The target is a type II toxin-antitoxin system RelE/ParE family toxin from Betaproteobacteria.

Here is its sequence: MLARLIYAAQALADLERLTDFLVDTEPAAALGTVELIEEAVAILQNHPLIGRPAEHGLRELVISRGRTGYVALYAFEEAQDCVLILAIRHQREAGYGASGYGV

And here is the starting minibinder, 93 residues long: SKEDDIDIEGMLEEAKEVARKVESIPLERVKIMLRTFIKVGIKFRKNPLIAKMVPVLERILAAAESGKYTKKELKKIVEEGVEELEKEIKEAQ

The predicted pose of the binder on its target:
């Protein structure tokens, strides 16, 4: 049985923000980015623990396509058999919605 | 430069994939994909084929945003739109 996959509102907003940036800079890539990310996070439904550990019991899934990449922040709620996608960023961004700062 | 041109056949294949998946992915993800298609189409609408594709995509998005359709009904609407786009591409060749 596959875990349920849920996108939080922030993750949906992140996806649209990321595709909007691509429309301006690499419009051919914008069309495939939603599908790339969806296909990657769908793997978590069978393998919820493949992402690397992050703070507060969260995990990160690294999503790569050639020289570009994305990172999805997610939680696996084991009791509910649910993967909750919390935020998505480009690999070069400073972080998620906590502050926008990072190293 | 010229490598930044839109691959219309690739756009059609992406649209066909959306049609196959419309019942299995959240509606908001379908809307994001459609908005992205439309934004790209507007950017390249000097191409007459792309200019014809934009109104089709806009009708599909309006249907998705309307709240009037089940996912099965939306799937058929997307499939009909894809067939229309495919016909336009074939006639241009």
């Amino acid at each position: 049985m596959l875990a349920r996959l849920i996108y939080a509102a922030q993750a949906l907003a992140d996806l649209e923000r990321l595709t909007d940036f691509l429309v301006d800079t690499e419009p051919a890539a914008a069309l495939g980015t939603v599908e790339l990310i969806e296909e990657a996070v769908a793997i978590l439904q069978n393998h919820p623990l493949i992402g690397r550990p992050a703070e507060h019991g969260l995990r990160e899934l690294v999503i790569s396509r050639g020289r570009t990449g994305y990172v999805a922040l997610y939680a696996f709620e084991e009791a509910q058999d649910c993967v909750l996608i919390l935020a998505i960023r480009h690999q070069r961004e400073a972080g998620y919605g906590a502050s926008g700062y990072g190293v | 430069s010229k490598e930044d041109d839109i691959d219309i056949e690739g756009m059609l294949e992406e649209a066909k994939e959306v049609a196959r998946k419309v019942e299995s992915i959240p509606l908001e993800r379908v809307k994001i994909m459609l908005r992205t298609f439309i934004k790209v189409g507007i950017k390249f609408r000097k191409n007459p084929l792309i200019a014809k594709m934009v109104p089709v995509l806009e009708r599909i998005l309006a249907a998705a945003e309307s709240g009037k359709y089940t996912k099965k009904e939306l799937k058929k609407i997307v499939e009909e739109g894809v067939e229309e786009l495919e016909k336009e591409i074939k006639e241009a060749q």

All the structures and binding outcomes that follow come from computation, and none has been measured.

We begin with I32T, in the binder's second helix, where Ile32 rests against the target's Leu15. The mutant is predicted to bind far worse, so we keep isoleucine. With threonine, the binder cannot be placed reliably on the target. A smaller, more polar side chain probably makes a poor partner for leucine.

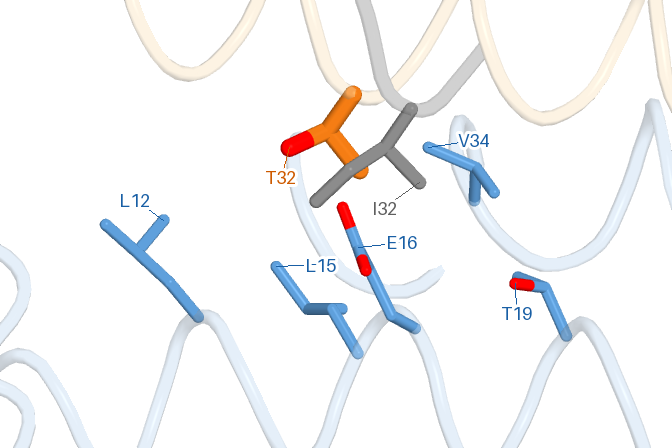
I32T among target Leu12, Leu15, Glu16, Thr19 and Val34, with the old side chain in gray, the new one in orange and the target's residues in blue. Only one of the repeated predictions is pictured each time, with dashes for its possible hydrogen bonds; the text follows the consensus of the predictions, so the two can differ.

The next mutant pairs D7I with E17R, both in the first helix. The binder's Asp7 has no lasting contact, while its Glu17 sits near the target's Glu35, another negative charge. Together, the changes are predicted to be very helpful, and this becomes the running best. Ile7 lies against target Pro27 and Ala28, and Arg17 against Glu35. Added nonpolar contact and relief from repulsion are both plausible reasons, but we cannot divide the credit.

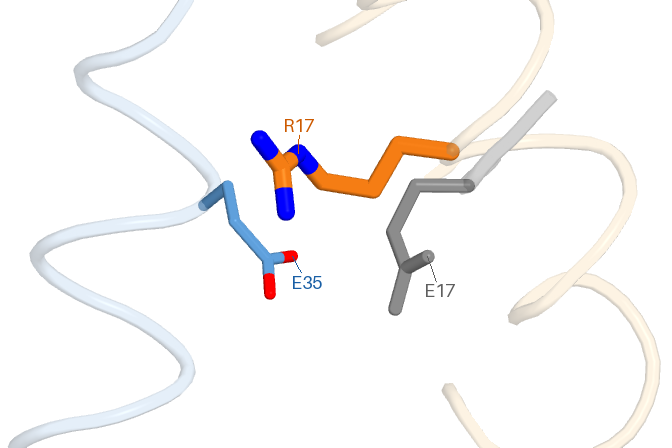
E17R beside the target's Glu35.

Now take M33V. In the second helix, the binder's Met33 touches target Val34 and Glu35. This change is predicted to be harmful, and methionine stays. Valine still reaches Val34 but misses Glu35, and the binder's Lys21 also stops leaning on that glutamate. A short, branched side chain seems to cover too little here.

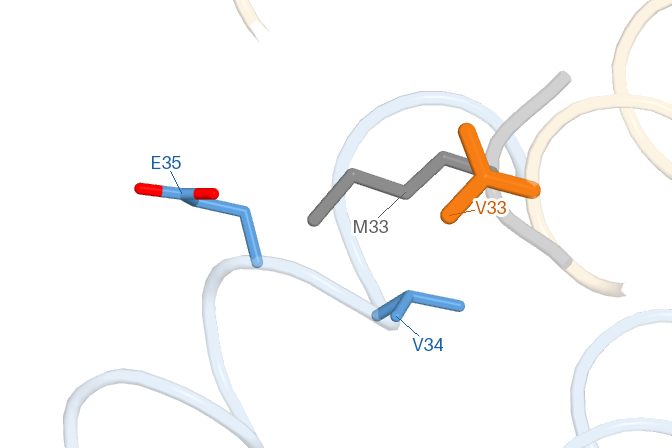
M33V with target Val34 and Glu35.

G10F and K39N come together. The binder's Gly10, in the first helix, only grazes target Leu31. Its Lys39, in the second, forms salt bridges with target Glu16 and Asp20 and lies against Val23. The pair is predicted to bind far worse and is dropped. No dependable arrangement of the complex emerges. Losing the positive charge could explain that, though crowding by phenylalanine might contribute.

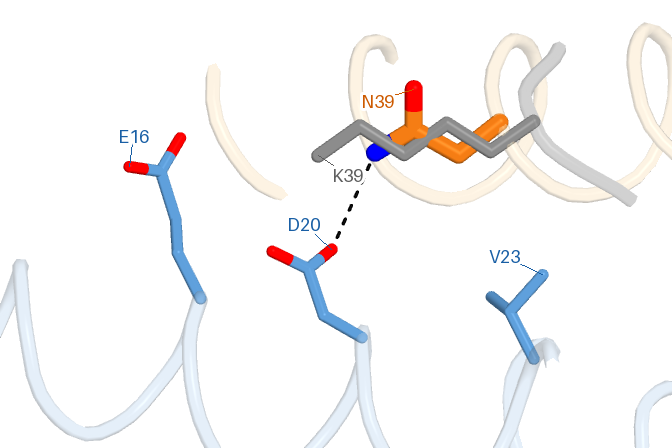
K39N with target Glu16, Asp20 and Val23.

What about E9K, a charge reversal at a first-helix position with no regular partner on the target? It is predicted to be harmless, with no gain, so the running best stands. Lysine finds no partner either, which presumably explains why the charge matters so little.

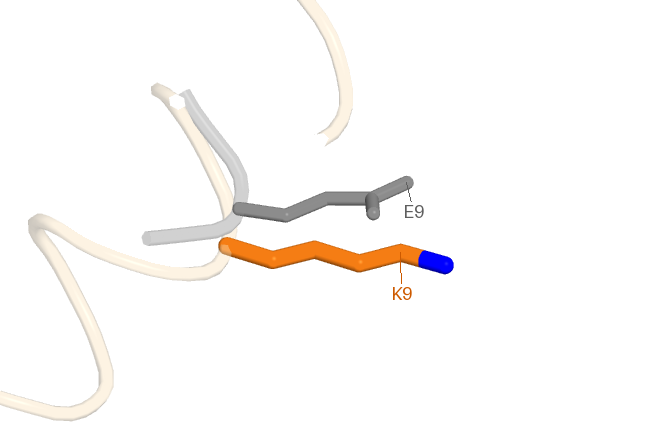
E9K, with no target residue near enough to draw.

With F44S, we replace a second-helix ring that sits against the target's Pro27. The mutant is predicted to bind worse, and we keep phenylalanine. Serine makes no stable contact, and the binder's Val40 loses touch with target Val23. Aromatic rings fit well against proline, and this one may also steady its end of the helix.

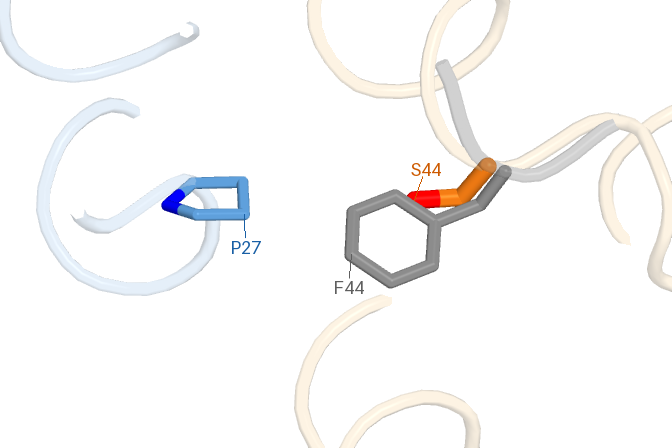
F44S next to the target's Pro27.

One position back is K43Y. The binder's Lys43 also lies against target Pro27. Here the change is predicted to be very harmful, so it goes no further. Tyrosine contacts target Asp24 instead of the proline. Perhaps a rigid ring cannot follow the path that a flexible lysine takes.

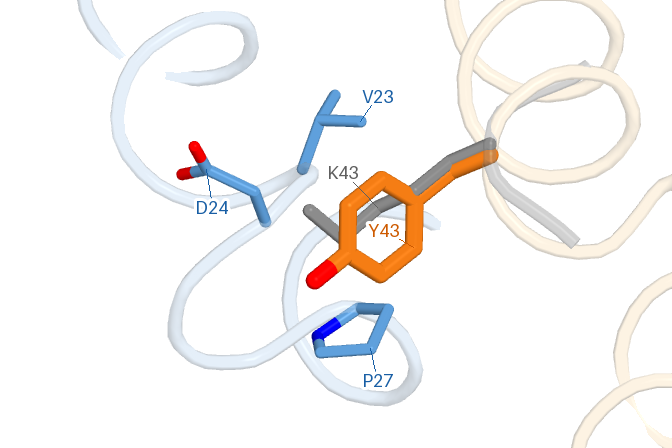
K43Y with target Val23, Asp24 and Pro27.

E3D shortens the binder's Glu3, which just brushes target Pro27 from the start of the first helix. This mutant is predicted to bind about as well as the running best, which we retain. Aspartate has no consistent contact, suggesting that the original touch is worth little.

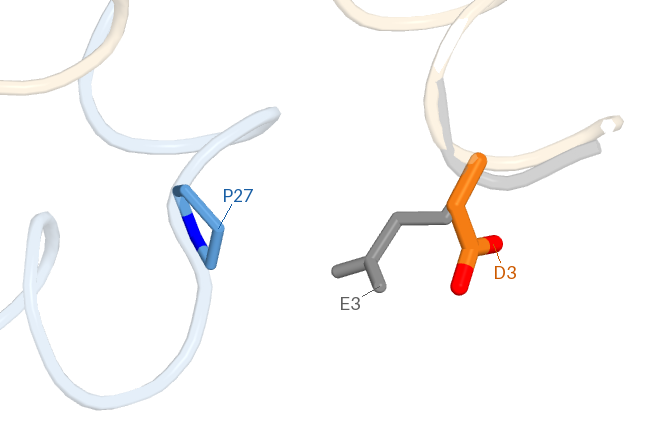
E3D near the target's Pro27.

Farther along that helix comes K21N. The binder's Lys21 rests on target Glu35 and makes salt bridges to it and to Glu39. Asparagine is predicted to be harmful, and lysine remains. Asn21 has no firm contact, and other first-helix contacts go too: Ile7 leaves target Pro27, while Met11 and Glu14 leave target Leu31. Although the binder's Thr36 and Phe37 pick up target Val34, the long, charged lysine appears to help hold the first helix in place.

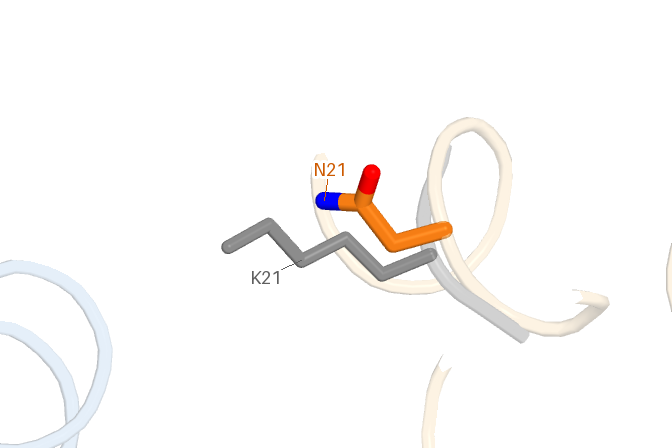
K21N, with the old binder laid onto the new pose and no target residue close enough to draw.

Next, F37A removes a second-helix ring that contacts the target's Leu31. The mutant is predicted to bind better and becomes the running best. Alanine hardly reaches Leu31, and the binder's Met11 loses that contact. However, binder Glu14 gains a hydrogen bond to the backbone of target Gly32, and binder Arg20 gains a salt bridge to target Glu35. Removing bulk may let the first helix settle more favorably.

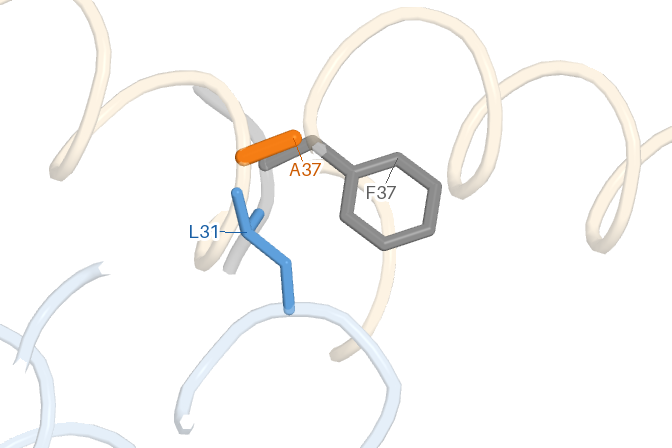
F37A beside the target's Leu31.

On that background we try I7V with R17N. The binder's Ile7 covers target Pro27 and Ala28, while its Arg17 lies along target Gly32 and Glu35, forming a salt bridge with the latter. The combination is predicted to bind worse, and neither change is kept. Val7 merely skims target Leu31. Asn17 still touches Glu35, with a hydrogen bond replacing the salt bridge. Shorter reach, lost charge or both could be responsible.

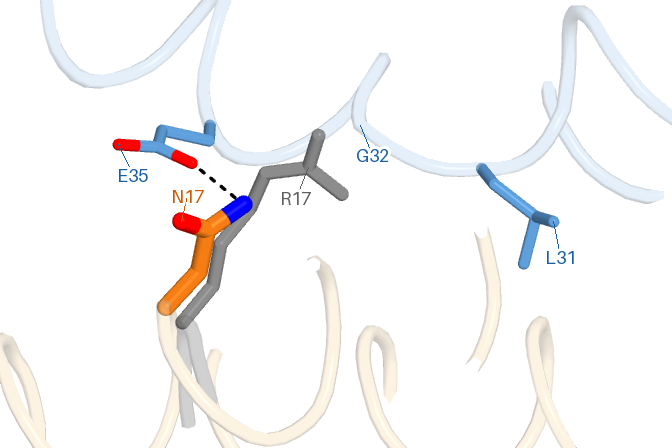
R17N with target Leu31, Gly32 and Glu35.

K43Y now appears in the Ala37 background, where the binder's Lys43 touches target Pro27 and hydrogen-bonds to the backbone of Asp24. It is again predicted to bind far worse, so lysine stays. Tyrosine leans on Asp24 without that bond, and the polar contacts recently gained by binder Glu14 and Arg20 disappear. This suggests that the position affects how the whole binder sits.

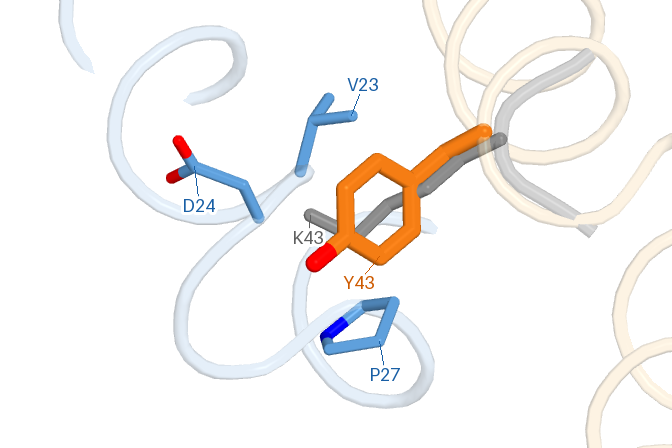
K43Y in the Ala37 background, with target Val23, Asp24 and Pro27.

R29E reverses a charge near the start of the second helix. The binder's Arg29 contacts target Tyr7 and Leu12 and forms a salt bridge with Glu38. The change is predicted to be helpful, and we carry it forward in the running best. Glu29 hydrogen-bonds to target Tyr7 and sits against it and Leu15. Meanwhile, binder Lys21 gains close contact with target Glu39, and binder Glu28 with target Leu12. A smaller side chain may fit well enough to outweigh the lost salt bridge.

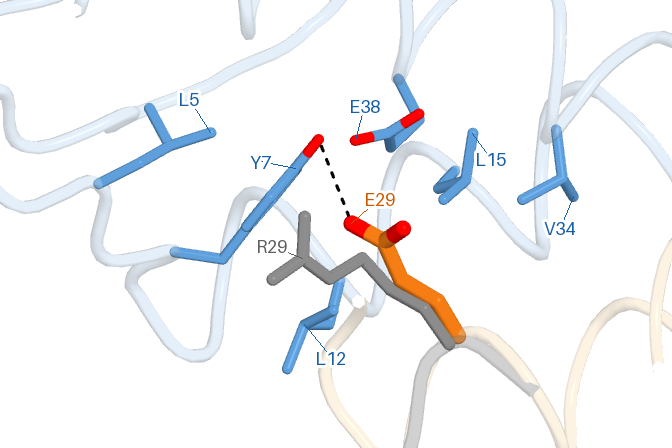
R29E among target Leu5, Tyr7, Leu12, Leu15, Val34 and Glu38.

Now consider E14R with M33R. The binder's Glu14 touches target Leu31 and bonds to the Gly32 backbone, while its Met33 meets target Val34. This mutant is predicted to bind worse and is set aside. Yet both arginines form salt bridges with target Glu35, Arg14 bonds to the Leu31 backbone, and Arg33 also pairs with target Glu38. The cost may lie elsewhere: binder Lys21 loses its salt bridge to target Glu39, and binder Glu29 ends up near the like-charged Glu38.

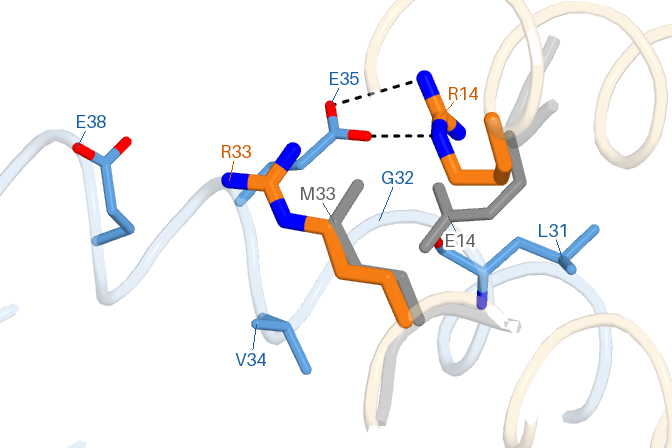
E14R and M33R with target Leu31, Gly32, Val34, Glu35 and Glu38.

E29V replaces the binder glutamate that hydrogen-bonds to target Tyr7 and touches Leu15. Valine is predicted to be harmless, without improving anything, so Glu29 stays. Val29 keeps contact with Tyr7, and binder Ile32 picks up target Leu12. The hydrogen bond therefore looks dispensable, and the earlier gain probably owes more to removing arginine than to adding glutamate.

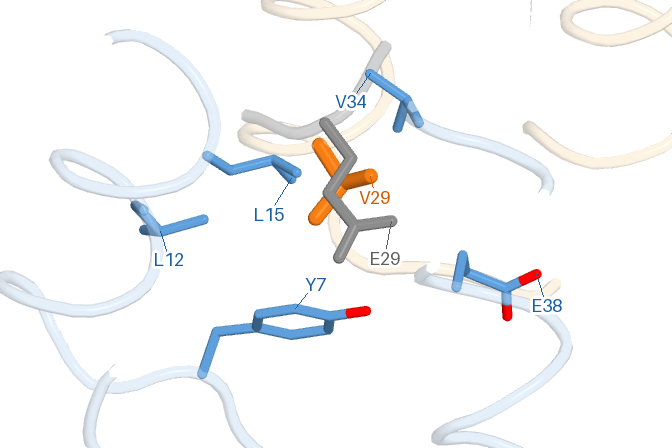
E29V among target Tyr7, Leu12, Leu15, Val34 and Glu38.

Staying on the second helix, we combine M33W and K39M. Binder Met33 contacts target Val34, and binder Lys39 pairs with target Glu16 and Asp20 while touching Val23. The changes are predicted to be very harmful together, and we discard them. Trp33 reaches target Val34 and Glu35. Met39 keeps Val23 but cannot form salt bridges, although binder Arg35 takes up Asp20. The missing charge is one likely cause. Tryptophan's bulk is another, since binder Glu14 and Lys21 also lose contacts.

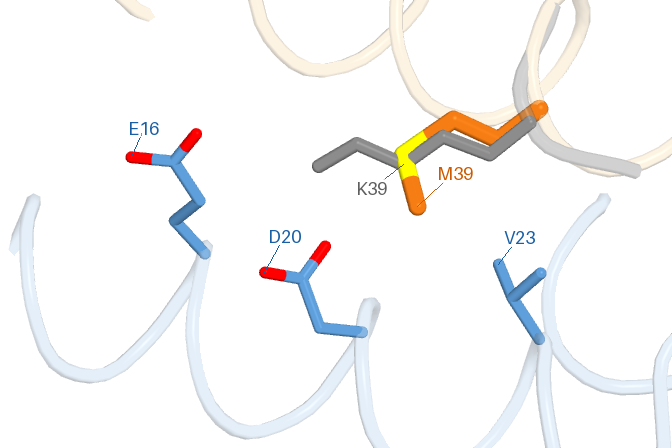
K39M with target Glu16, Asp20 and Val23.

In K43A, we trim a binder lysine that now hydrogen-bonds to the backbone of target Val23 and Asp24 as well as touching Pro27. The mutant is predicted to bind far worse, leaving the running best in place. Its position on the target is too uncertain to read contacts from. Taken with tyrosine, alanine suggests that this site needs a long, flexible chain delivering an amino group to the target's backbone.

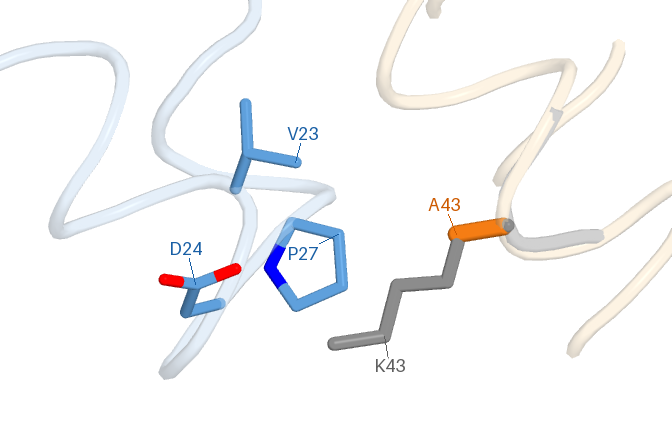
K43A laid onto the earlier design's pose, with target Val23, Asp24 and Pro27.

L57F takes us to the third helix, where the binder's Leu57 has no sustained contact with the target. The change is predicted to be harmless but brings no benefit, and it is not adopted. Phenylalanine makes no lasting contact either, so the position apparently lies outside the interface.

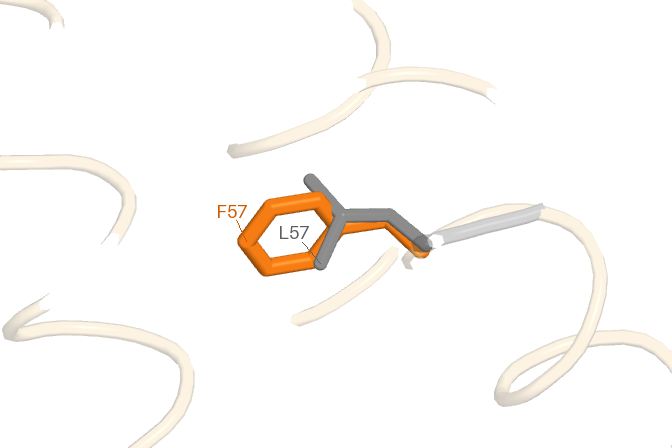
L57F, with no target residue within drawing range.

Back in the first helix, G10M adds a side chain where the binder's Gly10 scarcely meets target Leu31. This mutant is predicted to bind about the same, and glycine stays. Met10 does settle against Leu31, and the contacts do not explain why that brings no gain. The tolerance does hint that K39N contributes to the earlier loss with G10F, although phenylalanine is bulkier and stiffer than methionine.

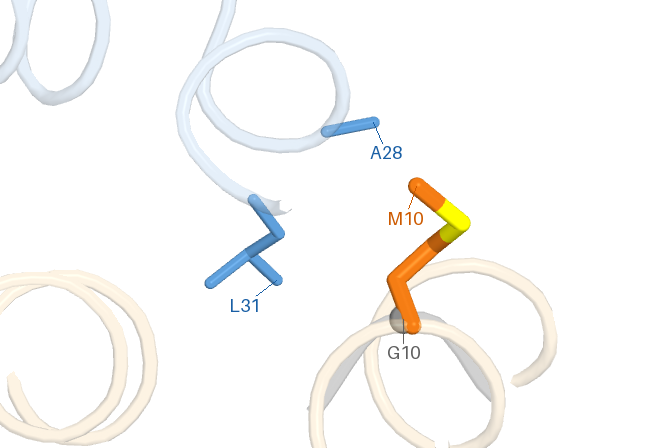
G10M with target Ala28 and Leu31.

The best design overall carries D7I, E17R, R29E and F37A. It is predicted to bind far better than the start, with a confidently modelled interface.

Its sequence is: SKEDDIIIEGMLEEAKRVARKVESIPLEEVKIMLRTAIKVGIKFRKNPLIAKMVPVLERILAAAESGKYTKKELKKIVEEGVEELEKEIKEAQ

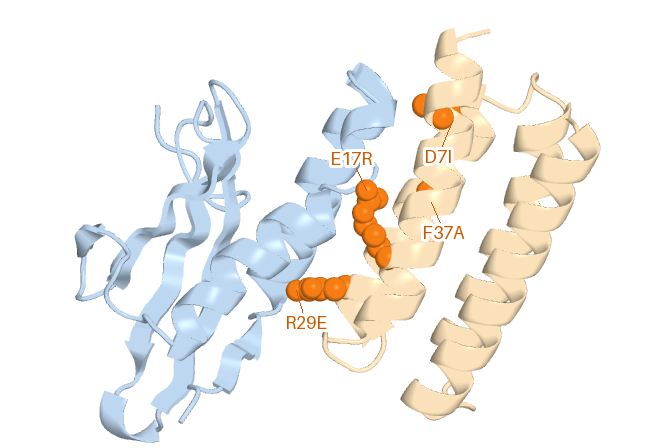
The whole final complex, with the target in pale blue, the binder in pale orange and the side chains that differ from the start as orange spheres.

So what does this target want? Along the binder's second helix, the predictions favor nonpolar side chains of the right size: Ile32 against target Leu15, Met33 against target Val34, and Phe44 against target Pro27. They strongly favor lysine at binder position 43, reaching the target's backbone at Val23 and Asp24. Binder Lys39, facing target Glu16 and Asp20, also looks important, though we only see it changed in pairs.

Along the first helix, they favor long, positive side chains facing the target's acidic Glu35, Glu38 and Glu39. Binder Lys21 has the clearest support. Its neighbor Arg17 is supported jointly with binder Ile7, which covers target Pro27 and Ala28.

The predictions argue against shortening those side chains, against a ring at binder position 37, where alanine does better, and against arginine at 29, where glutamate or valine will serve. They also discourage adding positive charge wherever the target is acidic, as with arginines at binder positions 14 and 33 together. Charge seems to pay only when the side chain fits without displacing the contacts around it.